The starting design was a 64-residue helical minibinder that lay with its second and third helices, and the loop between them, against a four helix bundle protein from Bacteroidaceae. Nothing was measured at the bench: all structures and effects on binding were computed.

Target: MGKAEDRPVYQCMYRLLMLILDARDKFPKNYRYEFGTELMMSALRCCELIRYANSSLPRRVEYLNEFLVKFDTLKLLLRVCRDRKLINIQTTADIIEMVTSVEKQILGWRNFTASQEKTASVKPEP

Starting binder: MTEELRERLKRLRRKLVRRYRRRVKAGAPKGSIRQSRLKAALVKYAIKEEDPALAREAIEALED

Backbone model:
Amino acid sequence: MGKAEDRPVYQCMYRLLMLILDARDKFPKNYRYEFGTELMMSALRCCELIRYANSSLPRRVEYLNEFLVKFDTLKLLLRVCRDRKLINIQTTADIIEMVTSVEKQILGWRNFTASQEKTASVKPEP
Amino acid sequence: MTEELRERLKRLRRKLVRRYRRRVKAGAPKGSIRQSRLKAALVKYAIKEEDPALAREAIEALED
Repeated sequence: MGKAEDRPVYQCMYRLLMLILDARDKFPKNYRYEFGTELMMSALRCCELIRYANSSLPRRVEYLNEFLVKFDTLKLLLRVCRDRKLINIQTTADIIEMVTSVEKQILGWRNFTASQEKTASVKPEP
Repeated sequence: MTEELRERLKRLRRKLVRRYRRRVKAGAPKGSIRQSRLKAALVKYAIKEEDPALAREAIEALED
């Protein structure tokens, strides 16, 4: 089983985490620590779930579904960043590109994995 | 998000996609093509998520 770090979706999610950390460094002090920590931990949890999904084929769909739930939380926190003007329009555009790419790749990975589970339960295979 | 705002975003997105395609066809610099793509993607996302604050910000920044 290959390393999670070699998967394009992990690399994309890690880059999103880096963008978020760069943005957090520029938040006003009252947003940087409590809110900024929640934002950072939300993104880190998403990276972690990709690693778990990579490591366990039997539980992969479960982890990918959990990822999508946690990713919705991350998207909510990023919306707060926009609404409170914590990030500018250019940073917003960069983040949205990454968010869209990650979500598309996770959905594709889940669909592929689900098809493998259905095929594996039908014996024998060609 | 109001229907009026949604339709305004759809018109804006069409303009941005045409601009992007034109730049690709013309062989514009890679950075210019990337910025055109990001602008269209931002508006598409505002529509998909039904985010009126993002929609208004996108209109202010991009409509002209």

Along binder helix 2, L38 rested on target A93 and E97, L42 on target I89, and Y45 on target I96 and V99. Salt bridges flanked this strip, joining binder R34 to target D94 and E97, R37 to target E97, K48 to target E103, and E49 to target K75. In the binder's loop, D51 paired with target R79 and R82, close to the like charge of target D83. From helix 3, L54 leaned on target R82, and E57 met target K85 and I89.

The first trial made the binder mutations L42Y/D51L, and predicted binding fell sharply. A larger, more polar ring replaced the leucine on target I89, while the loop lost its charge opposite target R79 and R82. No reliable pose emerged, and either mutation could have been responsible.

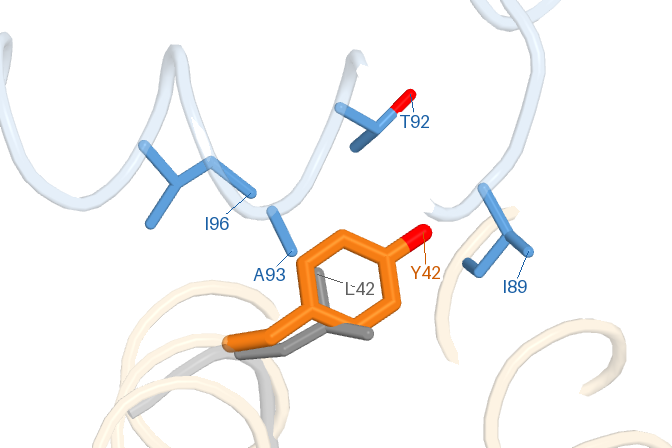
L42Y laid onto the parent's pose by target I89, T92, A93 and I96, with the old side chain gray, the new one orange and target residues blue. Here and below, any dashes link polar atoms that lie close in one sampled model; some don't hold up in repeat predictions, and the text doesn't count them.

Versus the parent, still the starting design, L42N was predicted to bind far worse. This mutation alone left the binder's placement uncertain. Asparagine is close to leucine in size but polar, which suggests that the surface around target I89 needed a hydrophobic partner.

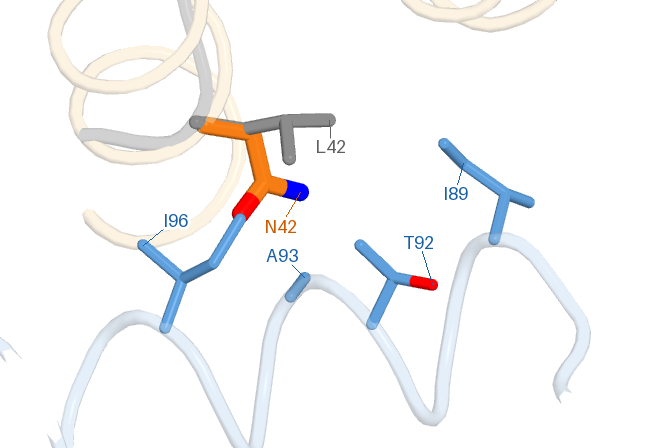
L42N on the parent's pose, by target I89, T92, A93 and I96.

After E50D/E57I, the binder was expected to hold far more loosely. Binder E50 had only grazed target R79, whereas E57 had made a salt bridge to target K85 that isoleucine cannot form. That loss was a plausible cause, though there was no dependable complex to inspect.

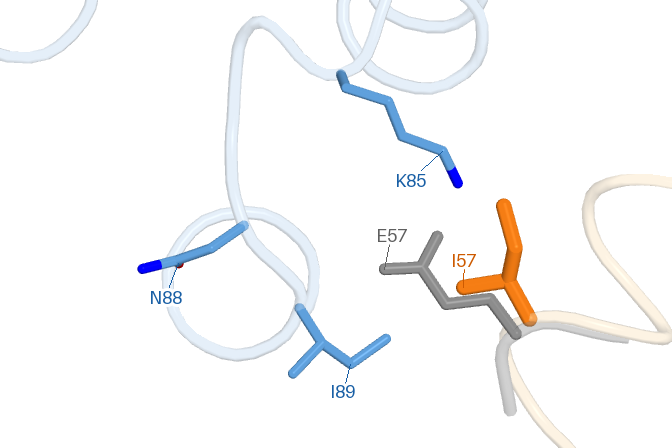
E57I on the parent's pose, by target K85, N88 and I89.

Modelled binding after L38Y/L54Y was greatly reduced. Both leucines had lain against the target, one on its A93 and E97 and the other on its R82. The binder found no clear seat, perhaps because one or both rings were too bulky.

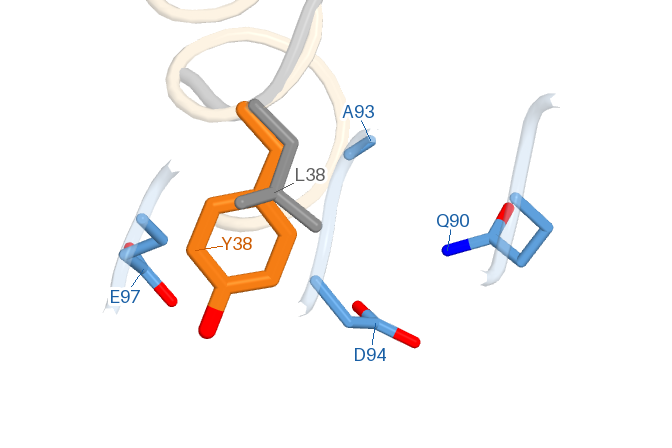
L38Y on the parent's pose, by target Q90, A93, D94 and E97.

Against the parent, Q35R/Y45I was computed to bind far worse. Binder Q35 had merely brushed target Q90, but Y45 had covered target I96 and V99. A shorter, branched isoleucine might not span that patch, although the pose was unresolved and the added arginine could also have mattered.

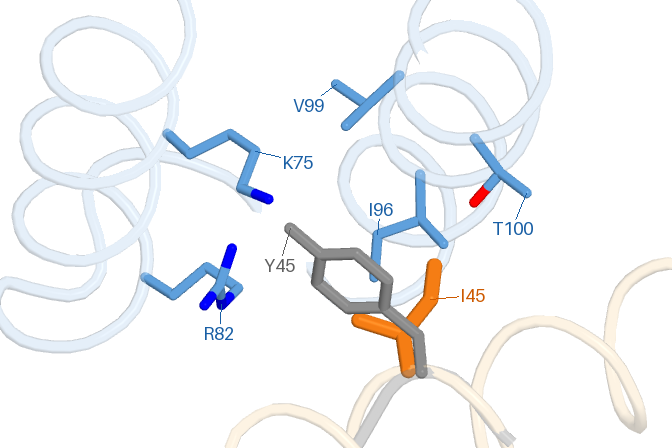
Y45I on the parent's pose, by target K75, R82, I96, V99 and T100.

With K44Q/Y45W, the predicted hold was much looser. Binder K44 had no lasting target contact, so suspicion fell on the tryptophan, which may have been too large for tyrosine's place over target I96 and V99. No trustworthy pose was available to confirm this.

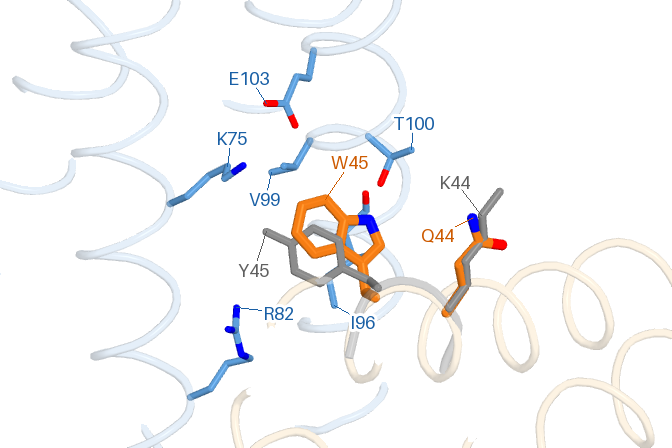
K44Q/Y45W on the parent's pose, by target K75, R82, I96, V99, T100 and E103.

Predicted binding after L54V/E57L dropped steeply. Valine shortened the side chain that had reached target R82, and leucine removed the charge facing target K85. Either could have loosened helix 3, and the binder could not be placed with confidence.

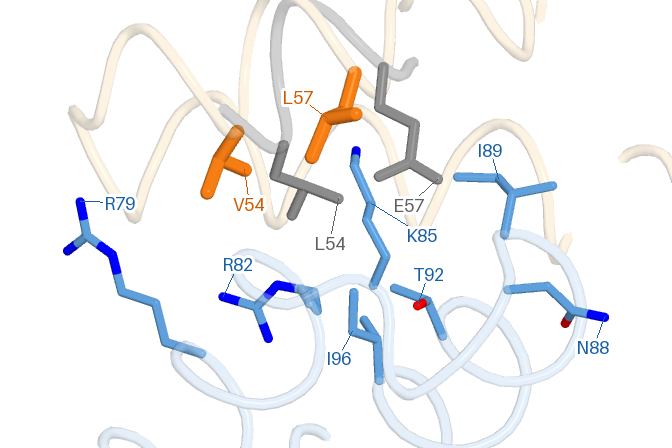
L54V/E57L on the parent's pose, by target R79, R82, K85, N88, I89, T92 and I96.

Compared with the parent, L42P/E50M was modelled as binding far worse. Proline removed the leucine on target I89 and, lacking a backbone amide hydrogen, probably disturbed helix 2. Without a settled pose, the effect of methionine near target R79 remained unknown.

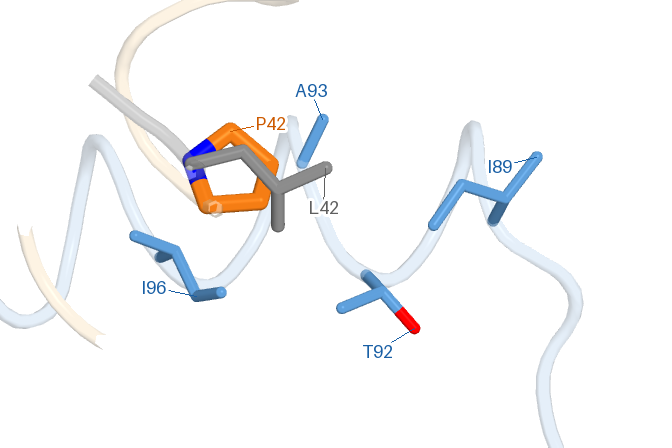
L42P on the parent's pose, by target I89, T92, A93 and I96.

After P52S, the binder was expected to bind more tightly, and this design became the parent. The proline, at the start of binder helix 3, had only skimmed target R79, and serine made no persistent contact. The contacts did not explain the gain, though serine may have let the adjoining loop relax.

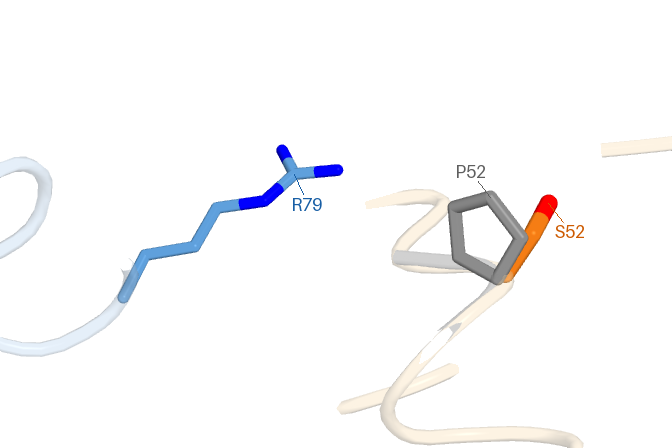
P52S beside target R79.

Computed binding after L42P/D51E was much weaker. Glutamate kept the charge that had paired with target R79 and R82, on a longer arm. Proline again displaced the leucine on target I89 from within a helix, making it the likelier reason that no convincing pose appeared.

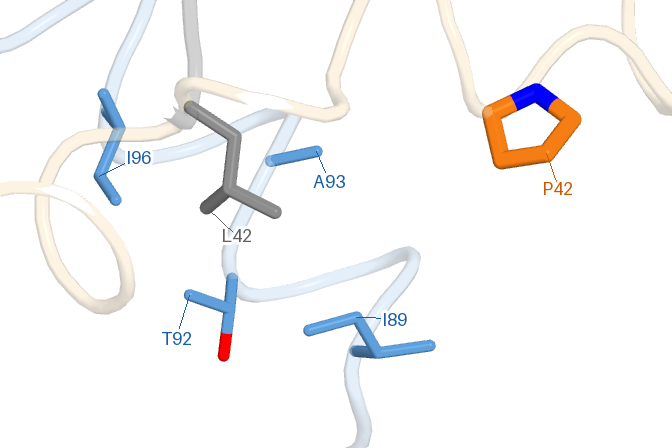
L42P on the parent's pose, by target I89, T92, A93 and I96.

Versus the parent, Q35L/L38S was predicted to bind far worse. Binder L35 only grazed target Q90 and D94. Binder S38 still touched target A93 and hydrogen-bonded to target D94, but lost leucine's packing on target E97. Elsewhere, binder L42 and A61 picked up target T92 and I89 respectively, while the salt bridges from binder K48 and E49 disappeared. The interface seemed to have shifted, with the new contacts failing to repay the losses.

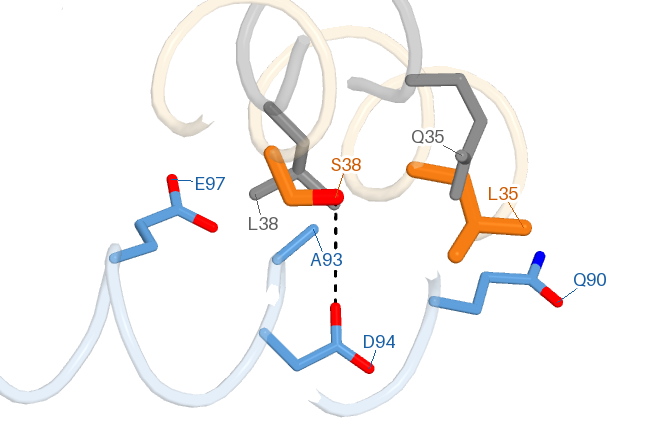
Q35L/L38S beside target Q90, A93, D94 and E97.

With A41G/E50D, the binder was expected to hold far more tightly, and both mutations were carried forward. Binder G41 skimmed target I96 as alanine had, and D50 lightly touched target R79, where the parent's glutamate had no regular contact. Binder L38 also gained packing on target D94, and Y45 on target K75. Losing a methyl group may have let helix 2 settle closer, but neither mutation was tested alone. The result also pointed toward E57I as the trouble in E50D/E57I.

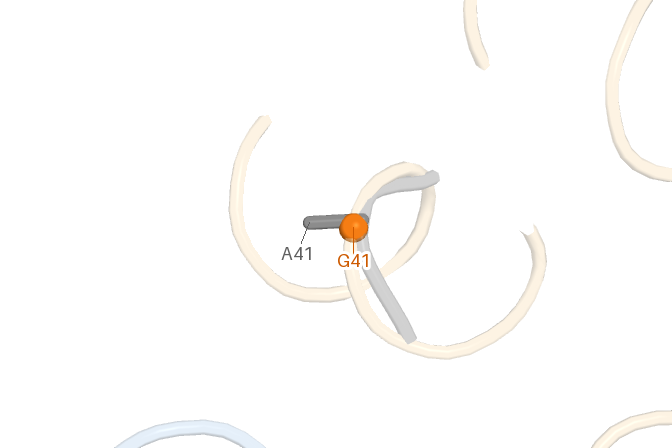
A41G, with no target residue near enough to draw.

Modelled binding after R37S/L42F was sharply reduced. Serine could not replace the arginine's salt bridge to target E97, and phenylalanine, though hydrophobic, may have fitted poorly against target I89. The pose was uncertain and the two effects could not be separated.

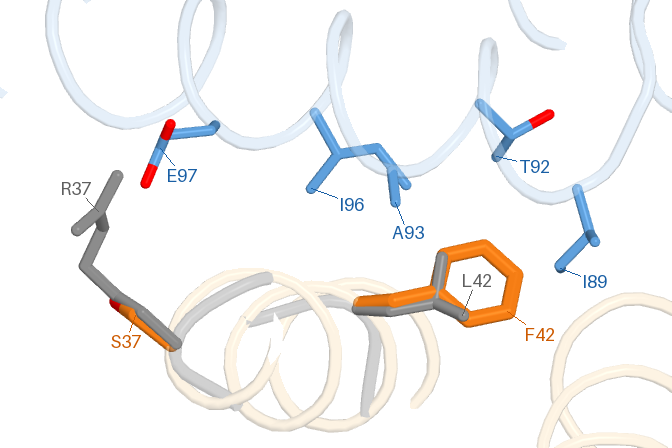
R37S/L42F on the parent's pose, by target I89, T92, A93, I96 and E97.

Against the parent, I59F/E60K was computed to bind worse. Neither helix 3 position engaged the target steadily before or after, and binder L42 even gained contact with target A93. The interface offered no explanation, so the added bulk or reversed charge may have acted within the binder.

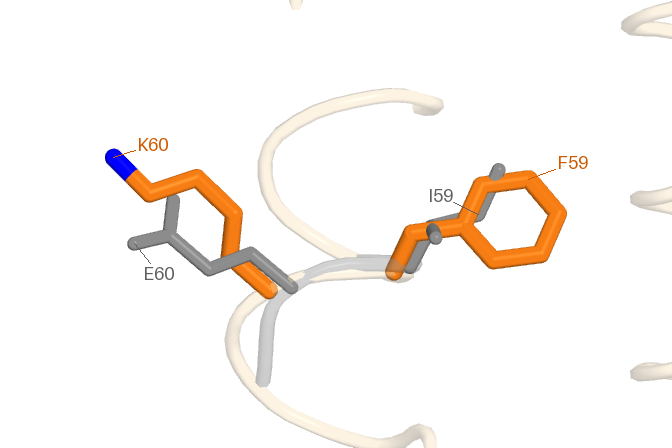
I59F/E60K, with no target residue near enough to draw.

After D51W/L62Y, the predicted hold was tighter, and the pair was kept. Binder W51 gave up aspartate's salt bridges to target R79 and R82, but lay against both arginines and target D83, hydrogen-bonding to the latter. An indole suits such a site, offering a flat face to arginine and an NH to a carboxylate. Binder Y62 brushed target I89 and A93, where leucine had made no stable contact. Meanwhile, binder L42 moved from target I89 to target A93 and I96, and binder E49 gained a backbone hydrogen bond to target R79 and drew away from the like charge of target E103. The credit belonged to the pair.

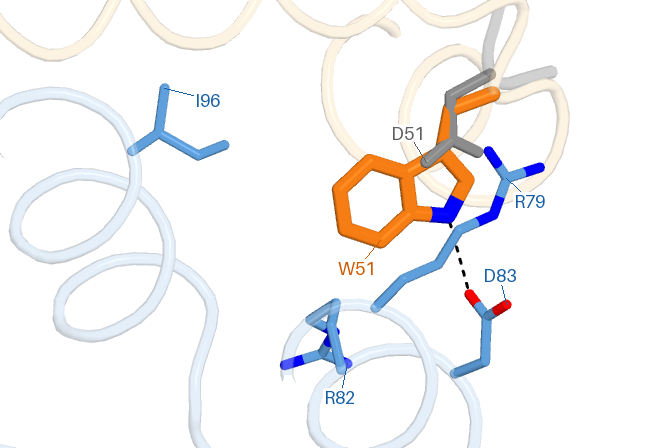
D51W beside target R79, R82, D83 and I96.

Predicted binding after A53Q/E57W fell greatly. In this parent, binder A53 just reached target D83 and binder E57 formed a salt bridge with target R82. Losing that charge or crowding the start of helix 3 could explain why no reliable pose remained.

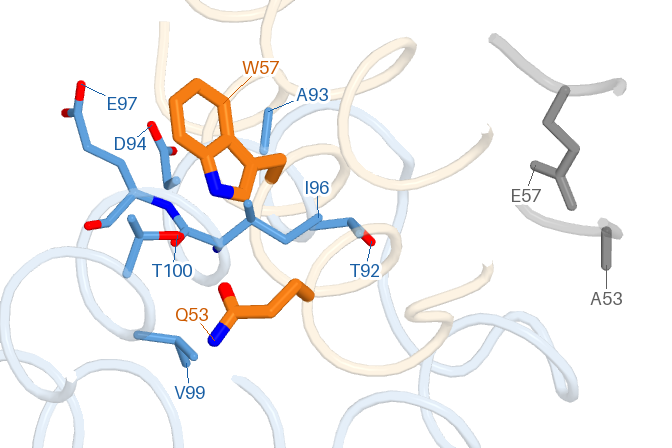
A53Q/E57W on the parent's pose, with target T92, A93, D94, I96, E97, V99 and T100.

The best design overall carried A41G/E50D/D51W/P52S/L62Y. It had a confidently modelled interface and was predicted to bind far better than the start.

Final binder: MTEELRERLKRLRRKLVRRYRRRVKAGAPKGSIRQSRLKAGLVKYAIKEDWSALAREAIEAYED

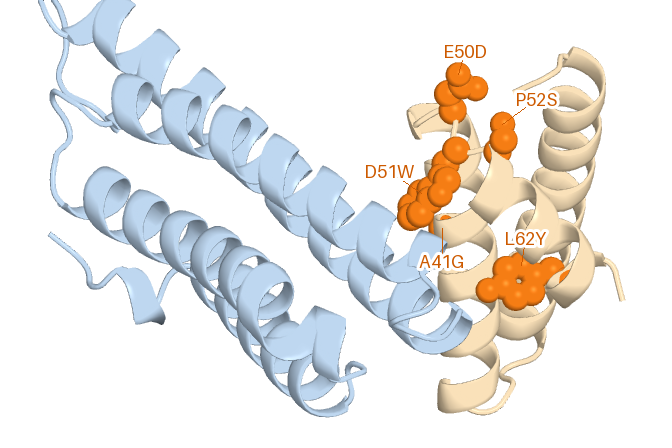
The final complex, with the target pale blue, the binder pale orange and side chains that differ from the start as orange spheres.

For this target, the predictions favored a central strip of binder L38, L42 and Y45 over target A93, I96 and V99. Around it they favored complementary charges: binder R34, R37 and K48 opposite target D94, E97 and E103, and binder E49 and E57 opposite target K75 and R82. Binder Q35 added a hydrogen bond to target Q90. The gains came beside this core, from serine at binder position 52, glycine at 41 together with aspartate at 50, and tryptophan at 51 together with tyrosine at 62.

The clearest thing to avoid was a polar replacement such as asparagine for binder L42. On the evidence of paired mutations only, the predictions also disfavored proline or aromatic rings at that position, resizing binder L38 or Y45, and removing the charge from binder R37 or E57.